The target is the aromatic compound degradation protein PaaI from Pseudonocardiaceae, or possibly one domain of it: MEWPSISSSLGTEVSLFAVASARGLTLASLGCSTDNGPRCLGEPSGSQALNDPDTIRALFRDTIAPEYAEQQLDDKLGISYVEVKPERVVATMPVKGNLQPYGLLHGGANAALAESLGSLCAALNARDGQISLGLELSCTHHRAVREGTVTGVATPVHVGRSTVTVAIELTDEQGRRTCTARLTCVLRDAPPQQK

The starting design is a 92-residue minibinder: DIRVLIFVVEQLVMHVQSKLAEAREKVRRGIDVEKAKADIVAYKEDLAIAEQGLRELIQLREELRRNPGRLEEIEDEAEDLVRIVFAEVKNV

A model of the two together, with the target as the first chain:
């Protein structure tokens, strides 16, 4: 069987599944080994696999232009995503490396975490073909944090035709509220494809 | 959630579109024209793959709406599709 070129077949009827199969791409070759029966343990329920934060983060990094890849603020702050869903986005940020001069977690680091969480949550609530652009972030810092890890949770509180408002709550390792934030984003249609 | 996967592929489409625009600008300005022309051909192939993947993901979401009982199966297919798209988009 001759494989058609991807370019020549994608404008017609050949599914990407069929093209990948004939090229020898399998689920195992795409990041899941099945040759050790119990090794499919790394493939949890389908919904959990689809929302695996490490997989999602890796895919997003592949969309970043190479000249910007080492300039990501999330990486500089140590932000790590735990859950990524339209109704709930969860991430962590270490206190170490993010201090203000008196040894407390920097209030600006709280704001950056809130912005990252809120922006992703808003984007996931946009309609197909829309982009989300940050408009306004408001933060209130309730409790100083000296060490450990902060957890942030973003949830959509309004999804309109042209705006999304997201609520963000940060907590310390004891579950105490350290910061509350609100992000408002505007929704716009993505620019049309040229040529 | 399949919406997350749709979003990821939407970002890939925009990334490839940006690379394609950059290569076209190089041709217009006379910078590395032969390489830039080759890049345009390669990036158009990448764009076609990413756009097909996006269409197939949207179809899977519509199938899920029609057949909610197939949630786990359709989500597995969507993840496999995204893995194929990222494996086949290889020039950007």
């Amino acid at each position: 069987m001759e494989w058609p070129s991807i370019s020549s077949s994608l404008g017609t009827e050949v599914s990407l599944f069929a093209v990948a199969s004939a090229r020898g791409l399998t689920l195992a070759s795409l990041g899941c080994s099945t040759d050790n029966g119990p090794r499919c343990l790394g493939e949890p329920s389908g919904s959990q696999a689809l929302n695996d934060p490490d997989t999602i983060r890796a895919l997003f990094r592949d969309t970043i232009a190479p000249e910007y890849a080492e300039q990501q603020l999330d990486d500089k702050l140590g932000i790590s995503y735990v859950e990524v869903k339209p109704e709930r986005v969860v991430a962590t940020m270490p206190v170490k490396g993010n201090l203000q001069p008196y040894g407390l977690l920097h209030g600006g680091a709280n704001a950056a975490l809130a912005e990252s969480l809120g922006s992703l949550c808003a984007a996931l609530n946009a309609r197909d073909g829309q982009i989300s652009l940050g408009l306004e972030l408001s933060c209130t810092h309730h409790r100083a944090v000296r060490e450990g890890t902060v957890t942030g949770v973003a949830t959509p509180v309004h999804v309109g035709r042209s705006t999304v408002t997201v609520a963000i709550e940060l907590t310390d390792e004891q579950g105490r509220r350290t910061c509350t934030a609100r992000l408002t984003c505007v929704l716009r249609d993505a620019p049309p494809q040229q040529k | 959630d399949i919406r997350v996967l749709i979003f990821v592929v939407e970002q890939l489409v925009m990334h490839v579109q940006s690379k394609l625009a950059e290569a076209r600008e190089k041709v217009r300005r006379g910078i590395d024209v032969e390489k830039a022309k080759a890049d345009i051909v390669a990036y158009k192939e990448d764009l076609a793959i990413a756009e097909q993947g996006l269409r197939e993901l949207i179809q899977l979401r519509e199938e899920l709406r029609r057949n909610p009982g197939r949630l786990e199966e359709i989500e597995d297919e969507a993840e496999d599709l995204v893995r194929i798209v990222f494996a086949e988009v290889k020039n950007v």

The binder's three helices cover a largely nonpolar site. Helix 1 lies along target I56, F60, T63, L120 and L124, while helices 2 and 3 reach target L16, with helix 3 also covering F17, L30 and L50. Charged target residues, including R23, E67, E87 and D128, border the site. All structures and effects described here come from computation, not from experiment. Each trial makes one mutation in the current lead, which at first is the starting design.

The first trial is D76E, in helix 3, where the aspartate only grazes target G46. No change in binding is expected. The glutamate finds no lasting partner, so the extra length seems to offer nothing, and the mutation is not kept.

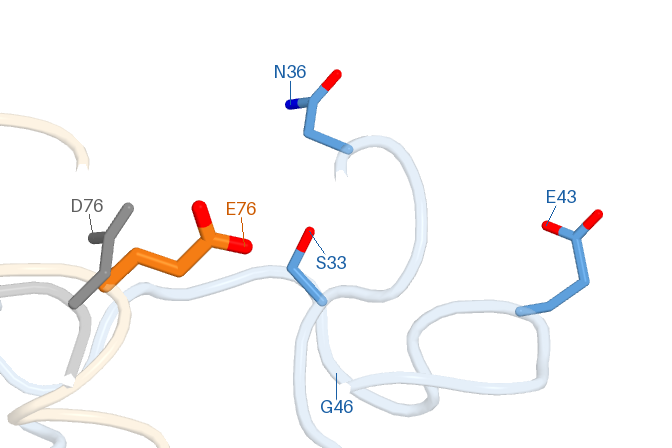
D76E near target S33, N36, E43 and G46, with the old side chain gray, the new one orange and target residues blue. The close-ups each come from a single predicted structure, whose polar contacts are dashed; the text follows the consensus of the predictions, so the two can differ.

A48E replaces a helix 2 alanine that brushes target L10. The predicted effect is neutral. The pose shifts, but the glutamate makes no steady contact, suggesting that this position contributes little with either side chain.

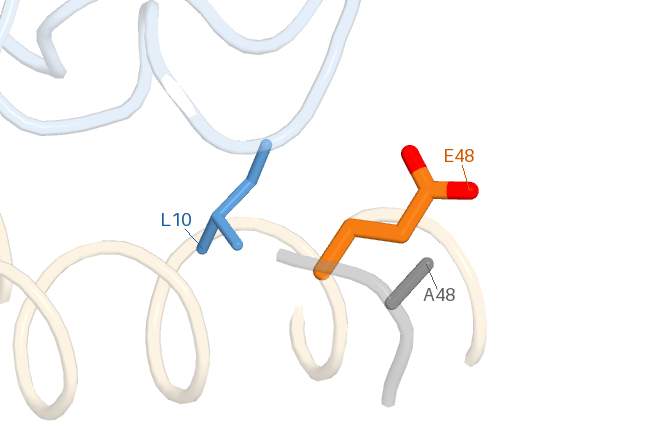
A48E beside target L10.

In helix 3, A87G removes a methyl group that lies just within reach of target L30. This is expected neither to help nor to hurt. In a shifted pose the glycine skims target L25, and the lost methyl was probably too peripheral to matter.

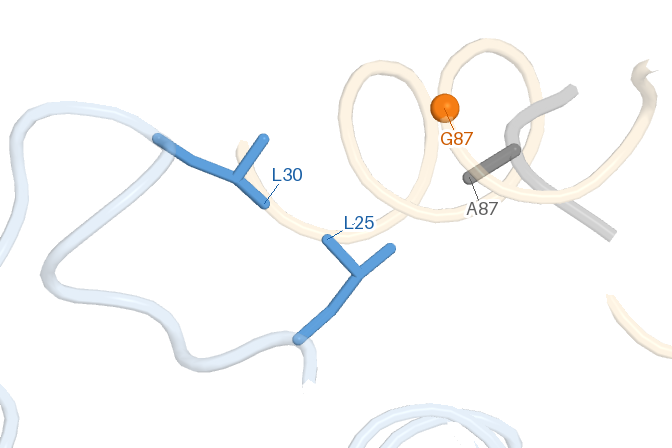
A87G with target L25 and L30.

L81D puts an aspartate in place of a helix 3 leucine that rests against target L16 and F17. It is expected to hurt badly. No reliable bound arrangement emerges, so there are no new contacts to read. A likely cause is that a carboxylate must give up water to sit on this greasy patch and gets no polar partner in return.

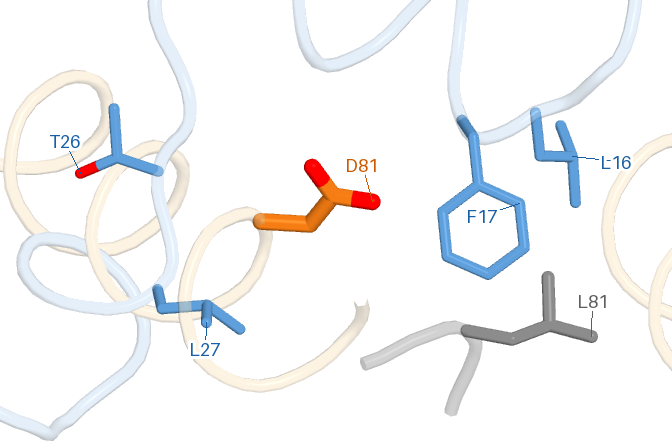
L81D laid onto the earlier design's pose, with target L16, F17, T26 and L27.

Binder R61, in helix 2, forms a salt bridge with target D128, and the next trial is R61K. The swap is expected to hurt. Lysine still pairs with D128, so the contacts alone do not explain the decline. Perhaps arginine's longer reach and flat guanidinium group, which can offer a carboxylate paired hydrogen bonds, suit the geometry better.

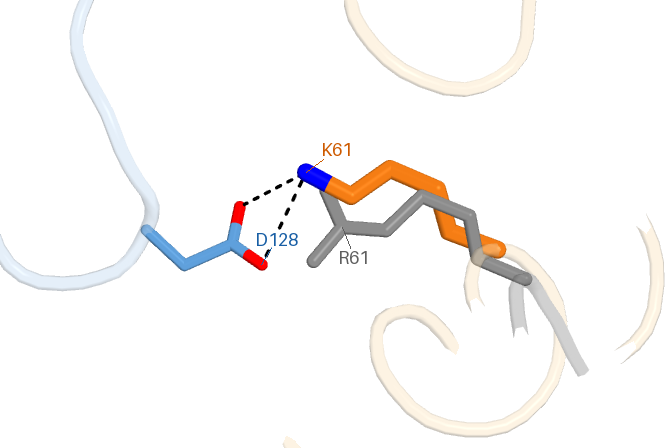
R61K facing target D128.

R61G takes the same arginine, with its bridge to target D128, down to a glycine. Here the expected harm is large, and the binder has no dependable placement on the target. Glycine cannot pair with the aspartate and also tends to loosen helices, either of which could explain why it fares worse than lysine. The current lead keeps R61.

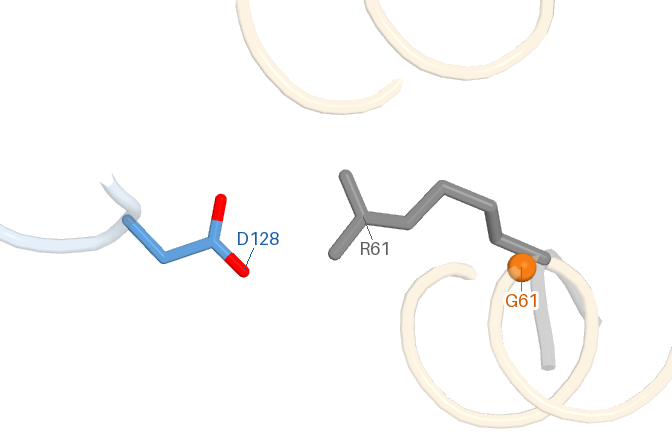
R61G with target D128.

R3Y alters the start of helix 1, where the arginine leans on target P86 and hydrogen bonds to the backbone of target A123 and A126. This is expected to hurt severely. The complex can no longer be modelled with confidence. Backbone carbonyls welcome a flexible, positively charged donor, and a stiff ring with one hydroxyl probably cannot fill that role.

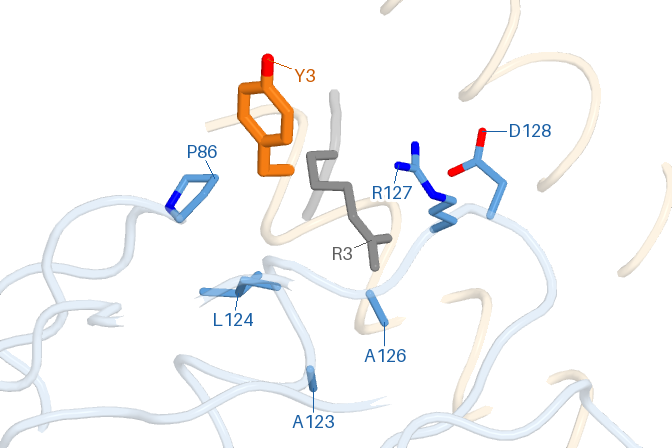
R3Y among target P86, A123, L124, A126, R127 and D128.

A87S returns to the binder alanine at the fringe of target L30. Predicted binding stays about level. The serine settles against L30, but the closer contact brings no evident benefit. Alanine, glycine and serine all appear acceptable here, and the alanine stays.

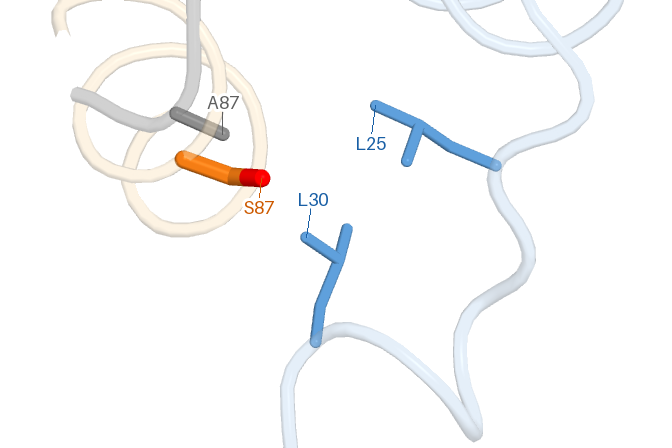
A87S with target L25 and L30.

I84V shortens a helix 3 isoleucine that nestles among target L16, F17, A20 and L30. It is expected to make little difference. Valine retains only the contact with L30, and binder D80 loses touch with target F17. The contacts do not explain this tolerance, though valine does preserve the branched, nonpolar character. The starting design remains the current lead.

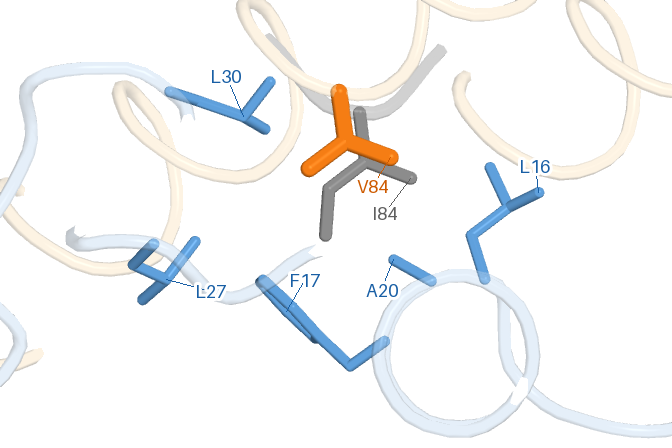
I84V with target L16, F17, A20, L27 and L30.

In helix 1, H15R replaces a histidine that hydrogen bonds to the backbone of target T63 and sits against T63 and A65. The mutation is expected to help. The arginine lies along target I64 and P66 and forms a salt bridge with target E67, plausibly because it has the length and steady positive charge that histidine lacks. The pose also shifts: binder R3 pairs with target E87 and binder Q11 meets target F60, while binder V4 loses some packing. The gain may therefore extend beyond the new side chain. This variant becomes the current lead.

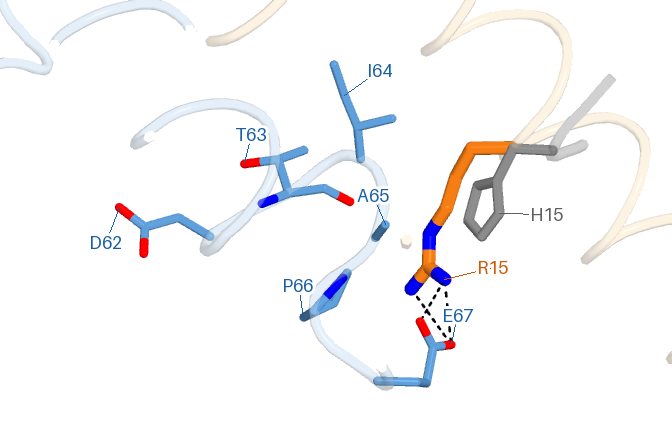
H15R beside the target stretch from D62 to E67.

Q17I changes a helix 1 glutamine in faint contact with target P191 and Q193. No real gain or loss is expected. Isoleucine rests more firmly on Q193, but covering a polar residue in a probably mobile tail may be worth little. The mutation is set aside.

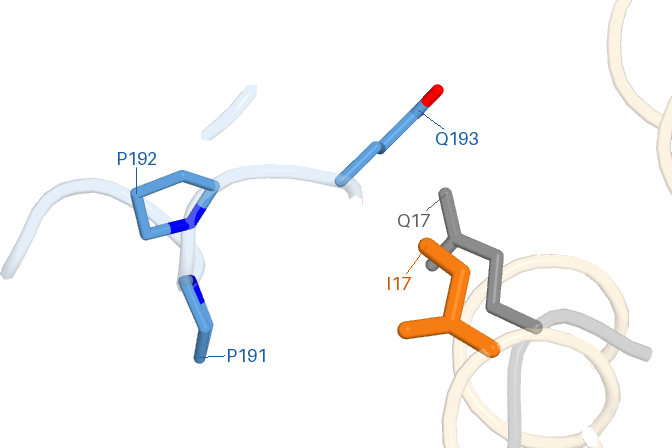
Q17I with target P191, P192 and Q193.

L81M revisits the binder leucine that, in the current lead, contacts target L16. The expected effect is neutral. Methionine reaches both target L16 and F17, while binder I84 loses target L30. Set beside the aspartate result, this suggests that position 81 needs a nonpolar side chain but allows some freedom of shape. Leucine is retained.

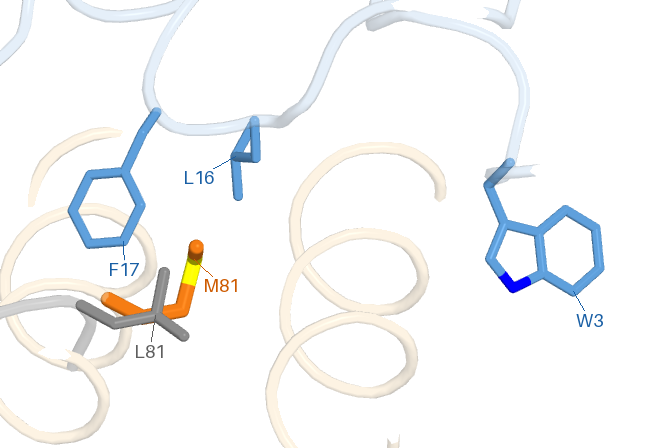
L81M with target W3, L16 and F17.

E45P introduces proline into helix 2, at a glutamate with no consistent target contact. Binding is predicted to be essentially unchanged. The proline has no steady partner either. Proline often disrupts helices, and the contacts do not show why it is tolerated here, so this is no general license to use it. The glutamate stays.

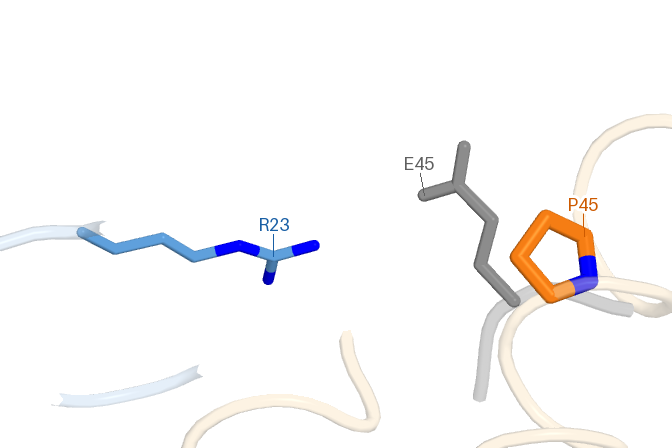
E45P near target R23.

V8F enlarges a helix 1 valine that sits against target I56. It is expected to hurt. The phenylalanine touches both target I56 and F60, but the pose moves and binder R3 loses its salt bridge to target E87, despite gaining a backbone hydrogen bond. The ring may be too bulky for the helix to seat as before, a reminder that more nonpolar contact need not mean a better fit. The mutation is dropped.

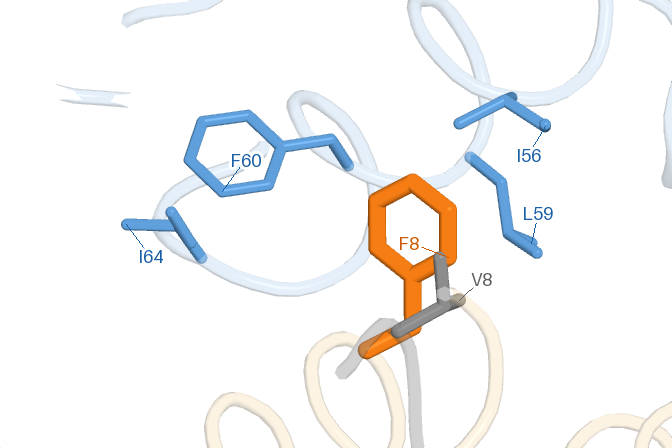
V8F with target I56, L59, F60 and I64.

D1S changes the binder's N-terminal aspartate, which lies close to the similarly charged target E87. This is expected to help. The serine only brushes target N51 and P86, so the likely benefit is relief from charge repulsion. Binder R3 also rearranges, giving up its bridge to E87 while hydrogen bonding to the backbone of target A123 and L124 and resting on L124. The mutation joins H15R in the current lead.

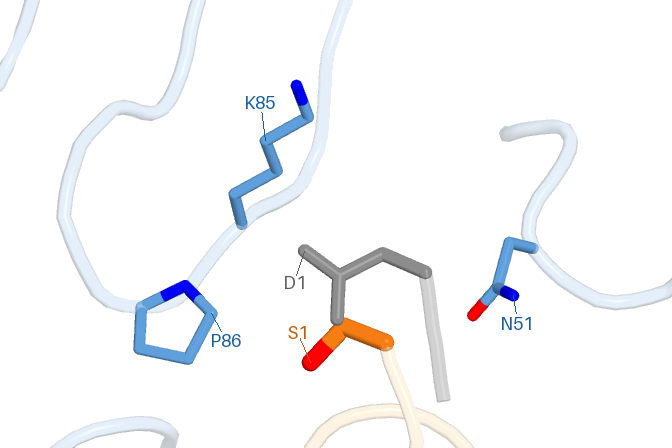
D1S with target N51, K85 and P86.

The best design overall carries D1S and H15R. Together they are expected to help greatly relative to the starting design, and the interface is predicted with confidence.

Its sequence is: SIRVLIFVVEQLVMRVQSKLAEAREKVRRGIDVEKAKADIVAYKEDLAIAEQGLRELIQLREELRRNPGRLEEIEDEAEDLVRIVFAEVKNV

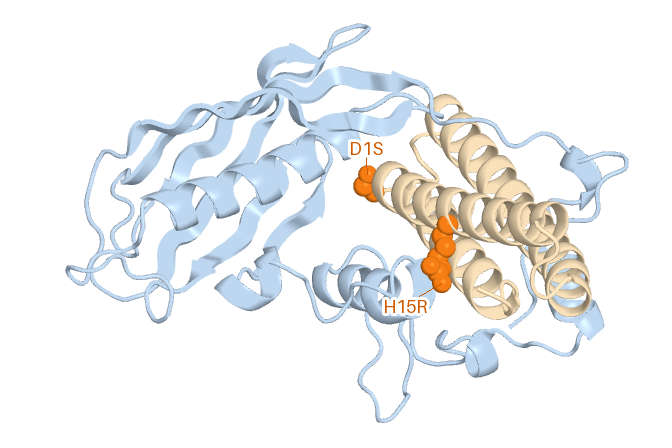
The whole final complex, with the target pale blue, the binder pale orange and the side chains that differ from the start as orange spheres.

Against this target, the predictions favor a nonpolar center bordered by well-placed arginines. Binder R3 donates hydrogen bonds to the target backbone around A123 to A126, R15 reaches target E67, and R61 pairs with target D128, where even lysine falls short. Near target E87, neutral serine is preferred to aspartate at binder position 1.

In the center, binder position 81 suits leucine or methionine against target L16 and F17, position 84 accepts isoleucine or valine, and position 8 favors compact valine over phenylalanine beside target I56. Binder V4, F7 and F86 also make nonpolar contacts in the model, though they are not varied here. Binder positions 17, 45, 48, 76 and 87 are indifferent to the substitutions tried. The predictions argue against placing an acid on the nonpolar patch or beside target E87, crowding position 8, and trading away the arginines at positions 3 and 61.